# Side-chain requirements of a minibinder against a histidine phosphatase family protein

A loop tryptophan was the most distinctive residue of the site examined on this target, a histidine phosphatase family protein. The site also included glycine-rich loops and a patch of mixed acidic and basic side chains. Every structure and binding outcome described here was predicted computationally, and none was measured.

Target sequence: MQHLYLMRHGQTRLNAAGLNQGAWDAPLTPLGISQARLAGQWFNEQGISFDAAVSSTKERASDTLEIVAGLKDGDYARDRRLSEWDFGLFEGQNATLNPPPLQPDEGTISFGKAYVGYGGESDTAVSDRMDKAMTDIVSSSAQTSLVVSHGGSIYLWLQRHFEQEAVRRLLPFGNCAIFELTYEDGSFELVQMIDPTTMRS

Starting 76-residue minibinder: MFEYLDRLTDRQQRRLERQIDDVLEDEAMEDLDAGSREAVLQRILLGIAESTLEDLGEDASFEAVQREVLALVRSR

Here is the predicted structure of the unmutated complex.
């Protein structure tokens, strides 16, 4: 049985401003740095250490991983397949201008193919590449992995593997939210969601 | 060589170069028609210029930083 901790990166300026941030990449805010430090502190308090760590190729994810795990550039893997949903021409724009999501009765609540006409990704393209990345991680000899990815990509990947209504009830989840997973006998199990920023109140 | 990009710290320089490489190495963009690919690329490079300006602070103009980022992209 392998353990994976799949987490969303810390806050950036675009998160704070409500702007689309897929392929666009902004530095962590001071709050984002604090969120990552609280996540790292939570892992230390639980006695959890990682024998593998991987971020997406977005700097906001790599910066978060380095803070959480106490690692430097070059000490962990970077995987483009873990990157956020690419929004195409909607990158950097106010999220209120996004096309409406698909109707719930058509299956998974998502933007579907709405961004494809604007040079972005479909929901299935995102979930497929995320699943390939997660599968490669569990195909390795790593027993406990830290995986730093993004809100949309994590949500779509969770919907692929777990009951849709249960996953939908996890929304909204914040920056540095942690999804504890196990992998055994060809399947993932979602153990819990941890938000280290709210556990101190 | 660059008036503004040369002011970046070594870490900020690596960030900029990795952001550019990530965009230029994205094979999914090769599936777009030429017009769509150019429009999306310009949009993403705008975001890189804004992130770089944020690293540089208020003493740099966005237009000057954007021009230097485009020149760096063209040199690759």

The binder's first helix faced the charged patch, while its second lay across target Trp24 and the neighbouring loops. Each candidate was compared with its parent, the best design up to that point.

## 1. p.Gln19His

For p.Gln19His, the predicted outcome was a binder likely looser than the parent. In the first helix, Gln19 had hydrogen-bonded to the side chain and backbone of target Asp25 and rested against target Glu59. The candidate could not be placed reliably, so a failure of histidine to reproduce those bonds remained conjecture. The parent was kept.

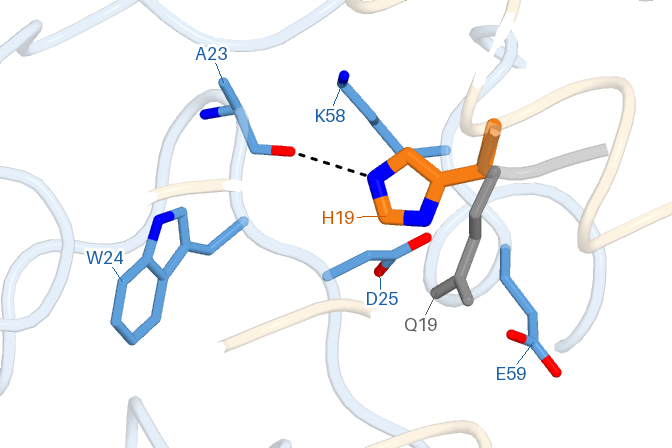
Substitution p.Gln19His near target Asp25 and Glu59, with the old side chain in gray, the new in orange and target residues in blue. Only one of the repeated predictions is pictured each time, with dashes for its possible hydrogen bonds; some don't hold up in repeat predictions, and the text doesn't count them.

## 2. p.Ile44Asn

Introducing p.Ile44Asn greatly increased predicted affinity, and this candidate became the parent. Ile44, in the second helix, had lain against target Ala23, whereas asparagine only grazed target Ala23, Trp24 and Glu91. Binder Arg43 also lost its packing with target Glu91. These contacts did not explain the gain, although a polar side chain may have suited the partly acidic surroundings better.

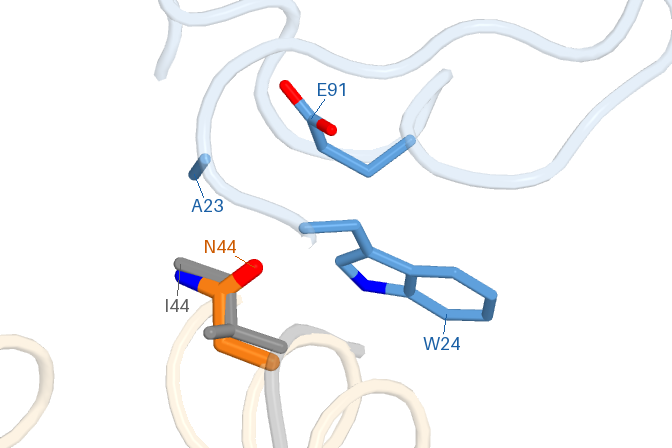
Substitution p.Ile44Asn beside target Ala23, Trp24 and Glu91.

## 3. p.Glu30Arg

The modelled complex suggested that p.Glu30Arg tightened binding relative to the parent. Glu30, in the binder's loop, had made no lasting contact. Arginine formed a salt bridge with target Asp86 and a hydrogen bond to the backbone of target Gly119, plausibly benefiting from both its reach and its positive charge. The substitution was carried forward.

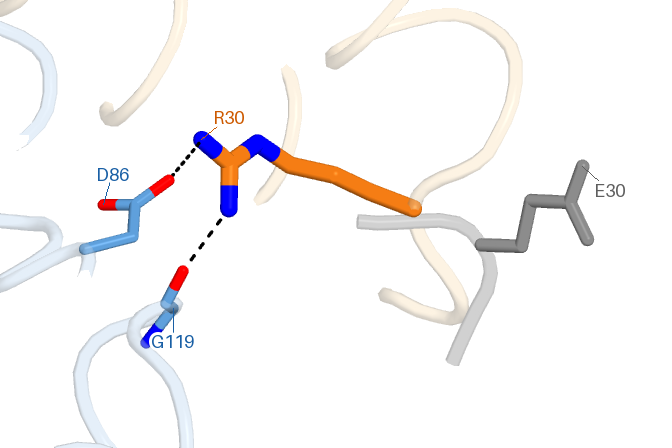
Substitution p.Glu30Arg with target Asp86 and Gly119.

## 4. p.Arg43Ala/p.Leu46Met

For p.Arg43Ala/p.Leu46Met, the prediction was a binder far looser than the parent, and the pair was discarded. In the second helix, Ala43 kept the backbone hydrogen bond to target Trp24 but lost arginine's side-chain contacts with target Trp24, Leu89 and Glu91. Met46 leaned on the tryptophan as leucine had. Poorer coverage of that ring may have mattered, but neither substitution was tested alone.

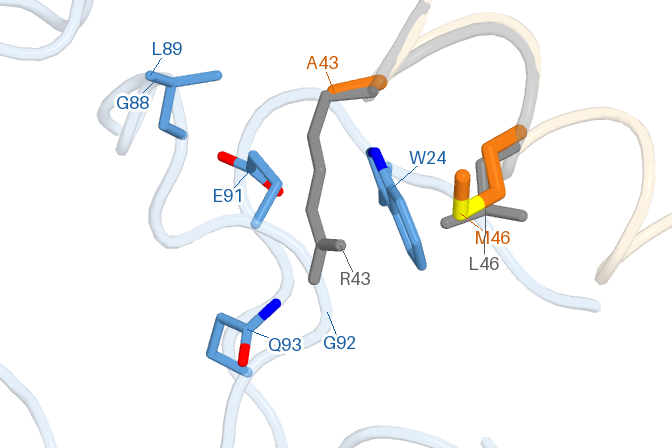
Substitutions p.Arg43Ala/p.Leu46Met near target Trp24, Leu89 and Glu91.

## 5. p.Arg15Val

Introducing p.Arg15Val into the first helix decreased computed affinity, so the parent stood. Valine still touched target Glu59 but could not replace the salt bridge to target Asp63. Binder Gln19 also lost its hold on target Asp25 and Glu59, suggesting that the cost extended along the helix.

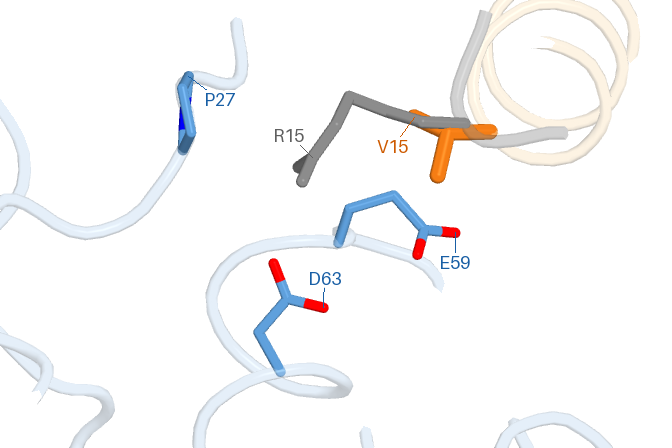
Substitution p.Arg15Val beside target Glu59 and Asp63.

## 6. p.Arg15Tyr

Modelling indicated that p.Arg15Tyr loosened binding, and it was not retained. Like valine, tyrosine preserved contact with target Glu59, while the bridge to target Asp63 and the contacts of binder Gln19 disappeared. The shared result for a small and a large neutral residue pointed to charge, more than bulk, as the requirement.

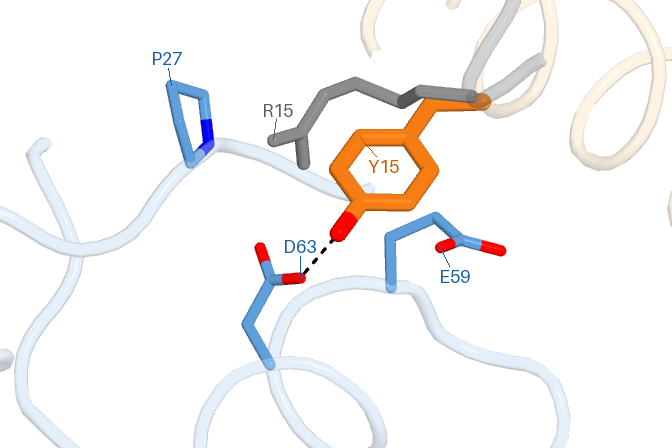
Substitution p.Arg15Tyr beside target Glu59 and Asp63.

## 7. p.Glu54Trp

The p.Glu54Trp candidate was expected to bind more loosely than the parent and was set aside. Tryptophan at this second-helix position still lay against target Arg13 and Pro27 but forfeited the salt bridge to that arginine. Bridges from binder Asp26 to target Arg80 and binder Arg30 to target Asp86 also vanished. New contacts between binder Arg43 and target Gly88 apparently did not compensate.

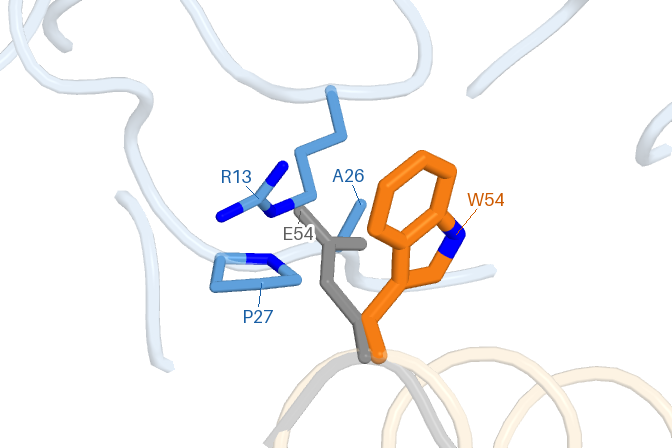
Substitution p.Glu54Trp with target Arg13, Ala26 and Pro27.

## 8. p.Arg14Ala/p.Glu50Ile

Introducing p.Arg14Ala/p.Glu50Ile sharply decreased predicted affinity, and neither was kept. Each helix lost a salt bridge, from position 14 to target Asp73 and from position 50 to target Arg13, although Ile50 still met target Trp24. Binder Gln19 also lost its hydrogen bonds to target Asp25, and binder Asp26 its bridge to target Arg80. These polar losses probably contributed, but the two substitutions could not be separated.

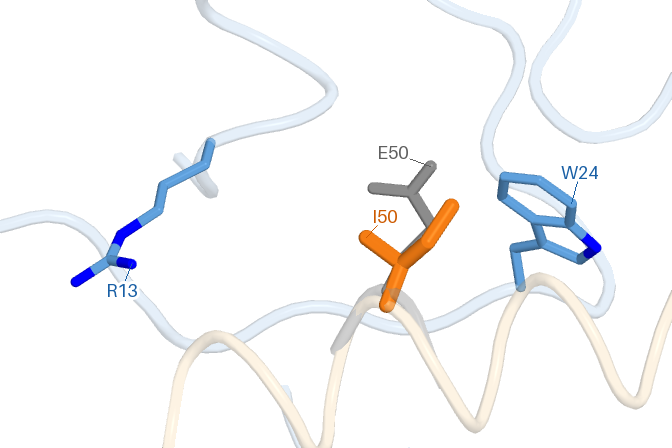
Substitution p.Glu50Ile near target Arg13 and Trp24.

## 9. p.Met29Glu/p.Ser36Leu

The modelled complex suggested that p.Met29Glu/p.Ser36Leu tightened binding, and both entered the parent. Neither original residue had engaged the target consistently. Glu29, ending the first helix, now paired with target Arg80, while Leu36 in the second settled against target Leu89, Tyr118 and Gly119. Either addition, or both, may have outweighed the loss of the bond from binder Gln19 to the backbone of target Asp25.

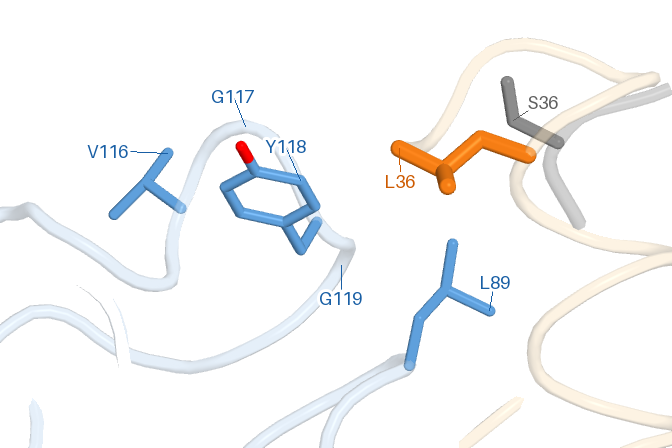
Substitution p.Ser36Leu with target Leu89, Tyr118 and Gly119.

## 10. p.Leu36Gln/p.Asp55Glu

For p.Leu36Gln/p.Asp55Glu, the computed outcome was a binder on par with the parent, which was retained. Gln36 exchanged leucine's nonpolar contacts for a hydrogen bond to the backbone of target Gly117. Farther along the second helix, Glu55 rested on target Pro27, which aspartate had only brushed. Either leucine was dispensable or gains and losses cancelled.

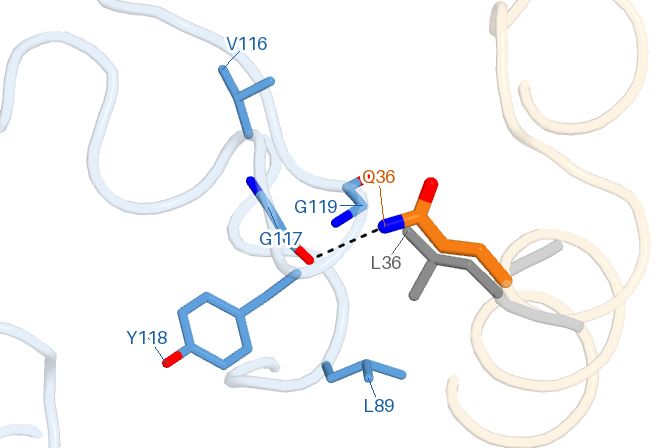
Substitution p.Leu36Gln near target Leu89, Gly117 and Tyr118.

## 11. p.Arg18Tyr/p.Arg43Ser

Introducing p.Arg18Tyr/p.Arg43Ser greatly decreased expected affinity, and the pair was dropped. In the first helix, Arg18 had bridged target Glu59 and Asp73, despite lying near the like-charged target Arg78. Binder Arg43 had engaged target Trp24, Leu89 and Glu91. No dependable arrangement emerged for the candidate, so lost charge pairing and lost packing both remained possible causes.

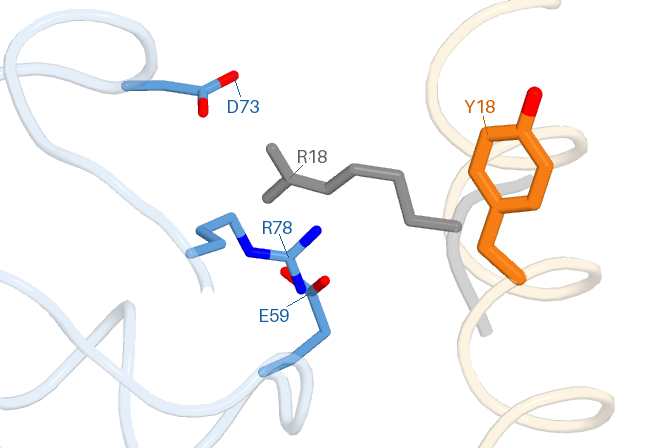
Substitution p.Arg18Tyr laid onto the parent's pose, with target Glu59, Asp73 and Arg78.

## 12. p.Arg43Val

Modelling suggested that p.Arg43Val left binding essentially unchanged, and arginine stayed. Valine gave up the contacts with target Leu89 and Glu91 but kept both the backbone hydrogen bond and side-chain packing with target Trp24. Alanine had lacked that packing, which hinted that contact with the tryptophan was this position's main contribution.

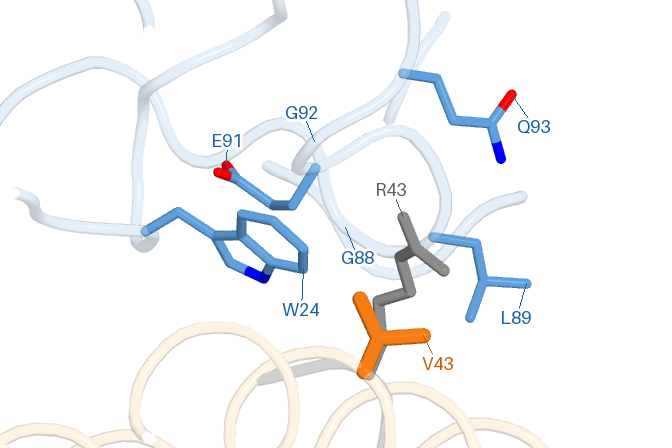
Substitution p.Arg43Val beside target Trp24, Leu89 and Glu91.

## 13. p.Arg43Lys

The p.Arg43Lys candidate was predicted to bind about as tightly as the parent and did not replace it. Lysine, also long and positive, reproduced arginine's contacts and added a hydrogen bond to the backbone of target Leu89. As with valine, contacts beyond target Trp24 appeared to matter little here.

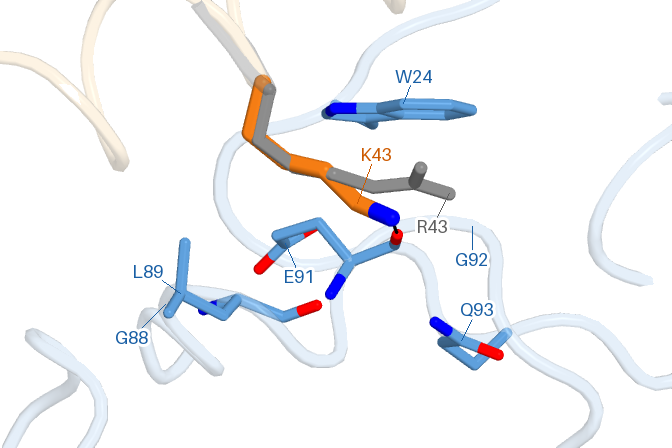
Substitution p.Arg43Lys beside target Trp24, Leu89 and Glu91.

## 14. p.Val40Leu

Introducing p.Val40Leu into the second helix decreased modelled affinity, so valine remained. Leucine extended the contact from target Leu89 to target Gly88 and Gly119, but binder Leu32 lost its own contact with the latter glycine. The larger side chain may have crowded out this neighbour.

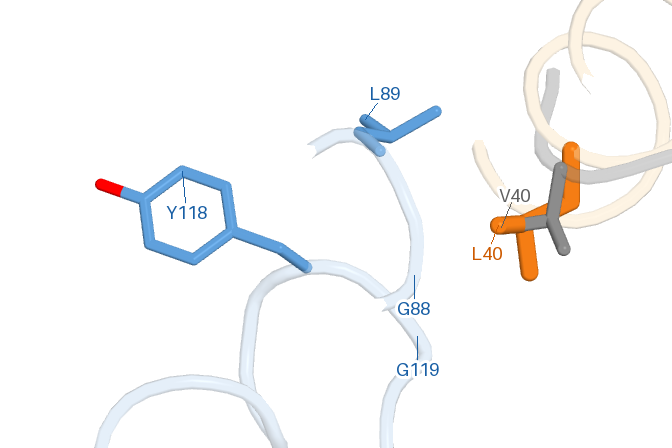
Substitution p.Val40Leu with target Gly88, Leu89 and Gly119.

## 15. p.Asp10Pro/p.Asp33Glu

The modelled complex suggested that p.Asp10Pro/p.Asp33Glu did not appreciably alter binding, and neither was adopted. Position 10 in the first helix and position 33 in the loop had no persistent target contact before or afterwards. Proline often disrupts helices but seemed tolerated here.

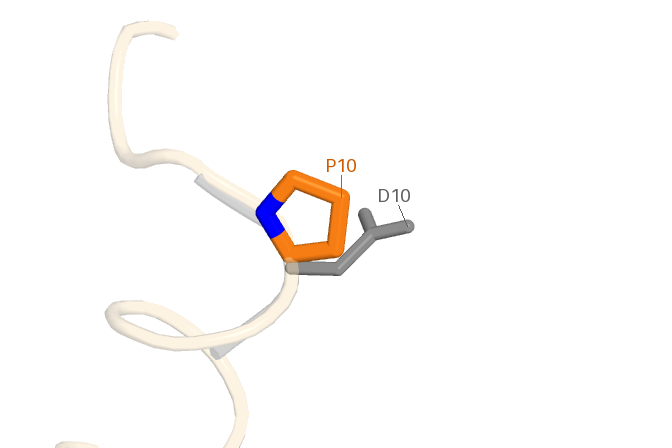
Substitution p.Asp10Pro, with no target residue close enough to be drawn.

## 16. p.Asn44Lys

For p.Asn44Lys, the predicted outcome was a binder comparable to the parent, which was kept. In this parent, Asn44 hydrogen-bonded to target Trp24. Lysine instead lay against target Ala23 and formed a salt bridge with target Asp86, apparently an even exchange between two polar side chains.

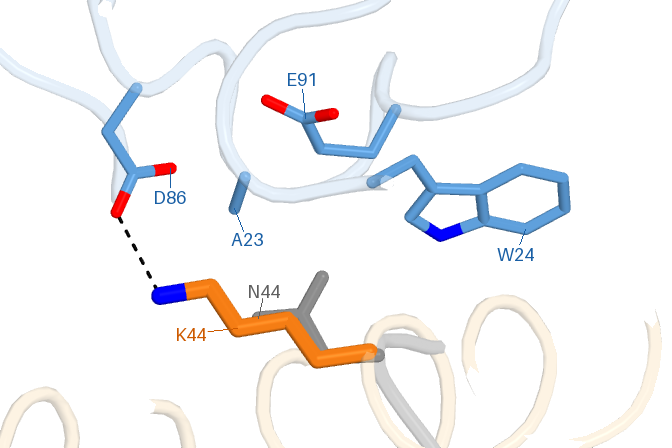
Substitution p.Asn44Lys near target Ala23, Trp24 and Asp86.

## The final design and the target's preferences

The best design was candidate 9, which carried p.Met29Glu/p.Glu30Arg/p.Ser36Leu/p.Ile44Asn and was predicted to bind far more tightly than the start, with a confidently modelled interface.

Final sequence: MFEYLDRLTDRQQRRLERQIDDVLEDEAERDLDAGLREAVLQRNLLGIAESTLEDLGEDASFEAVQREVLALVRSR

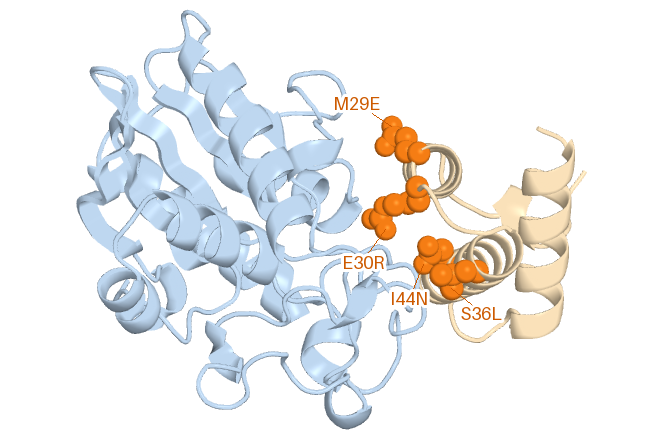
The whole final complex, with the target in pale blue, the binder in pale orange and side chains that differ from the start as orange spheres.

Along the binder's first helix and loop, the predictions favoured complementary charges. Arginines at 11, 14, 15 and 18 faced target Glu59, Asp63, Glu66 and Asp73, while acidic residues at 22, 25, 26 and 29 gathered around target Arg80. Glutamine at 19 bonded to target Asp25, and arginine at 30 paired with target Asp86. Of these positions, only 15, 19 and 30 were tested singly.

Along the second helix, they favoured side chains at 43, 46 and 50 that reached target Trp24, with arginine, lysine and valine comparable at 43. They also preferred asparagine or lysine to isoleucine at 44, compact valine at 40, and glutamate at 54 opposite target Arg13. Leucine at 36 fitted, although its separate benefit was unresolved. The changes to avoid, by these predictions, were neutral replacements at 15 or 54, histidine at 19, leucine at 40, and the paired substitutions that stripped charge from 14 and 50 or reduced 43 to alanine or serine.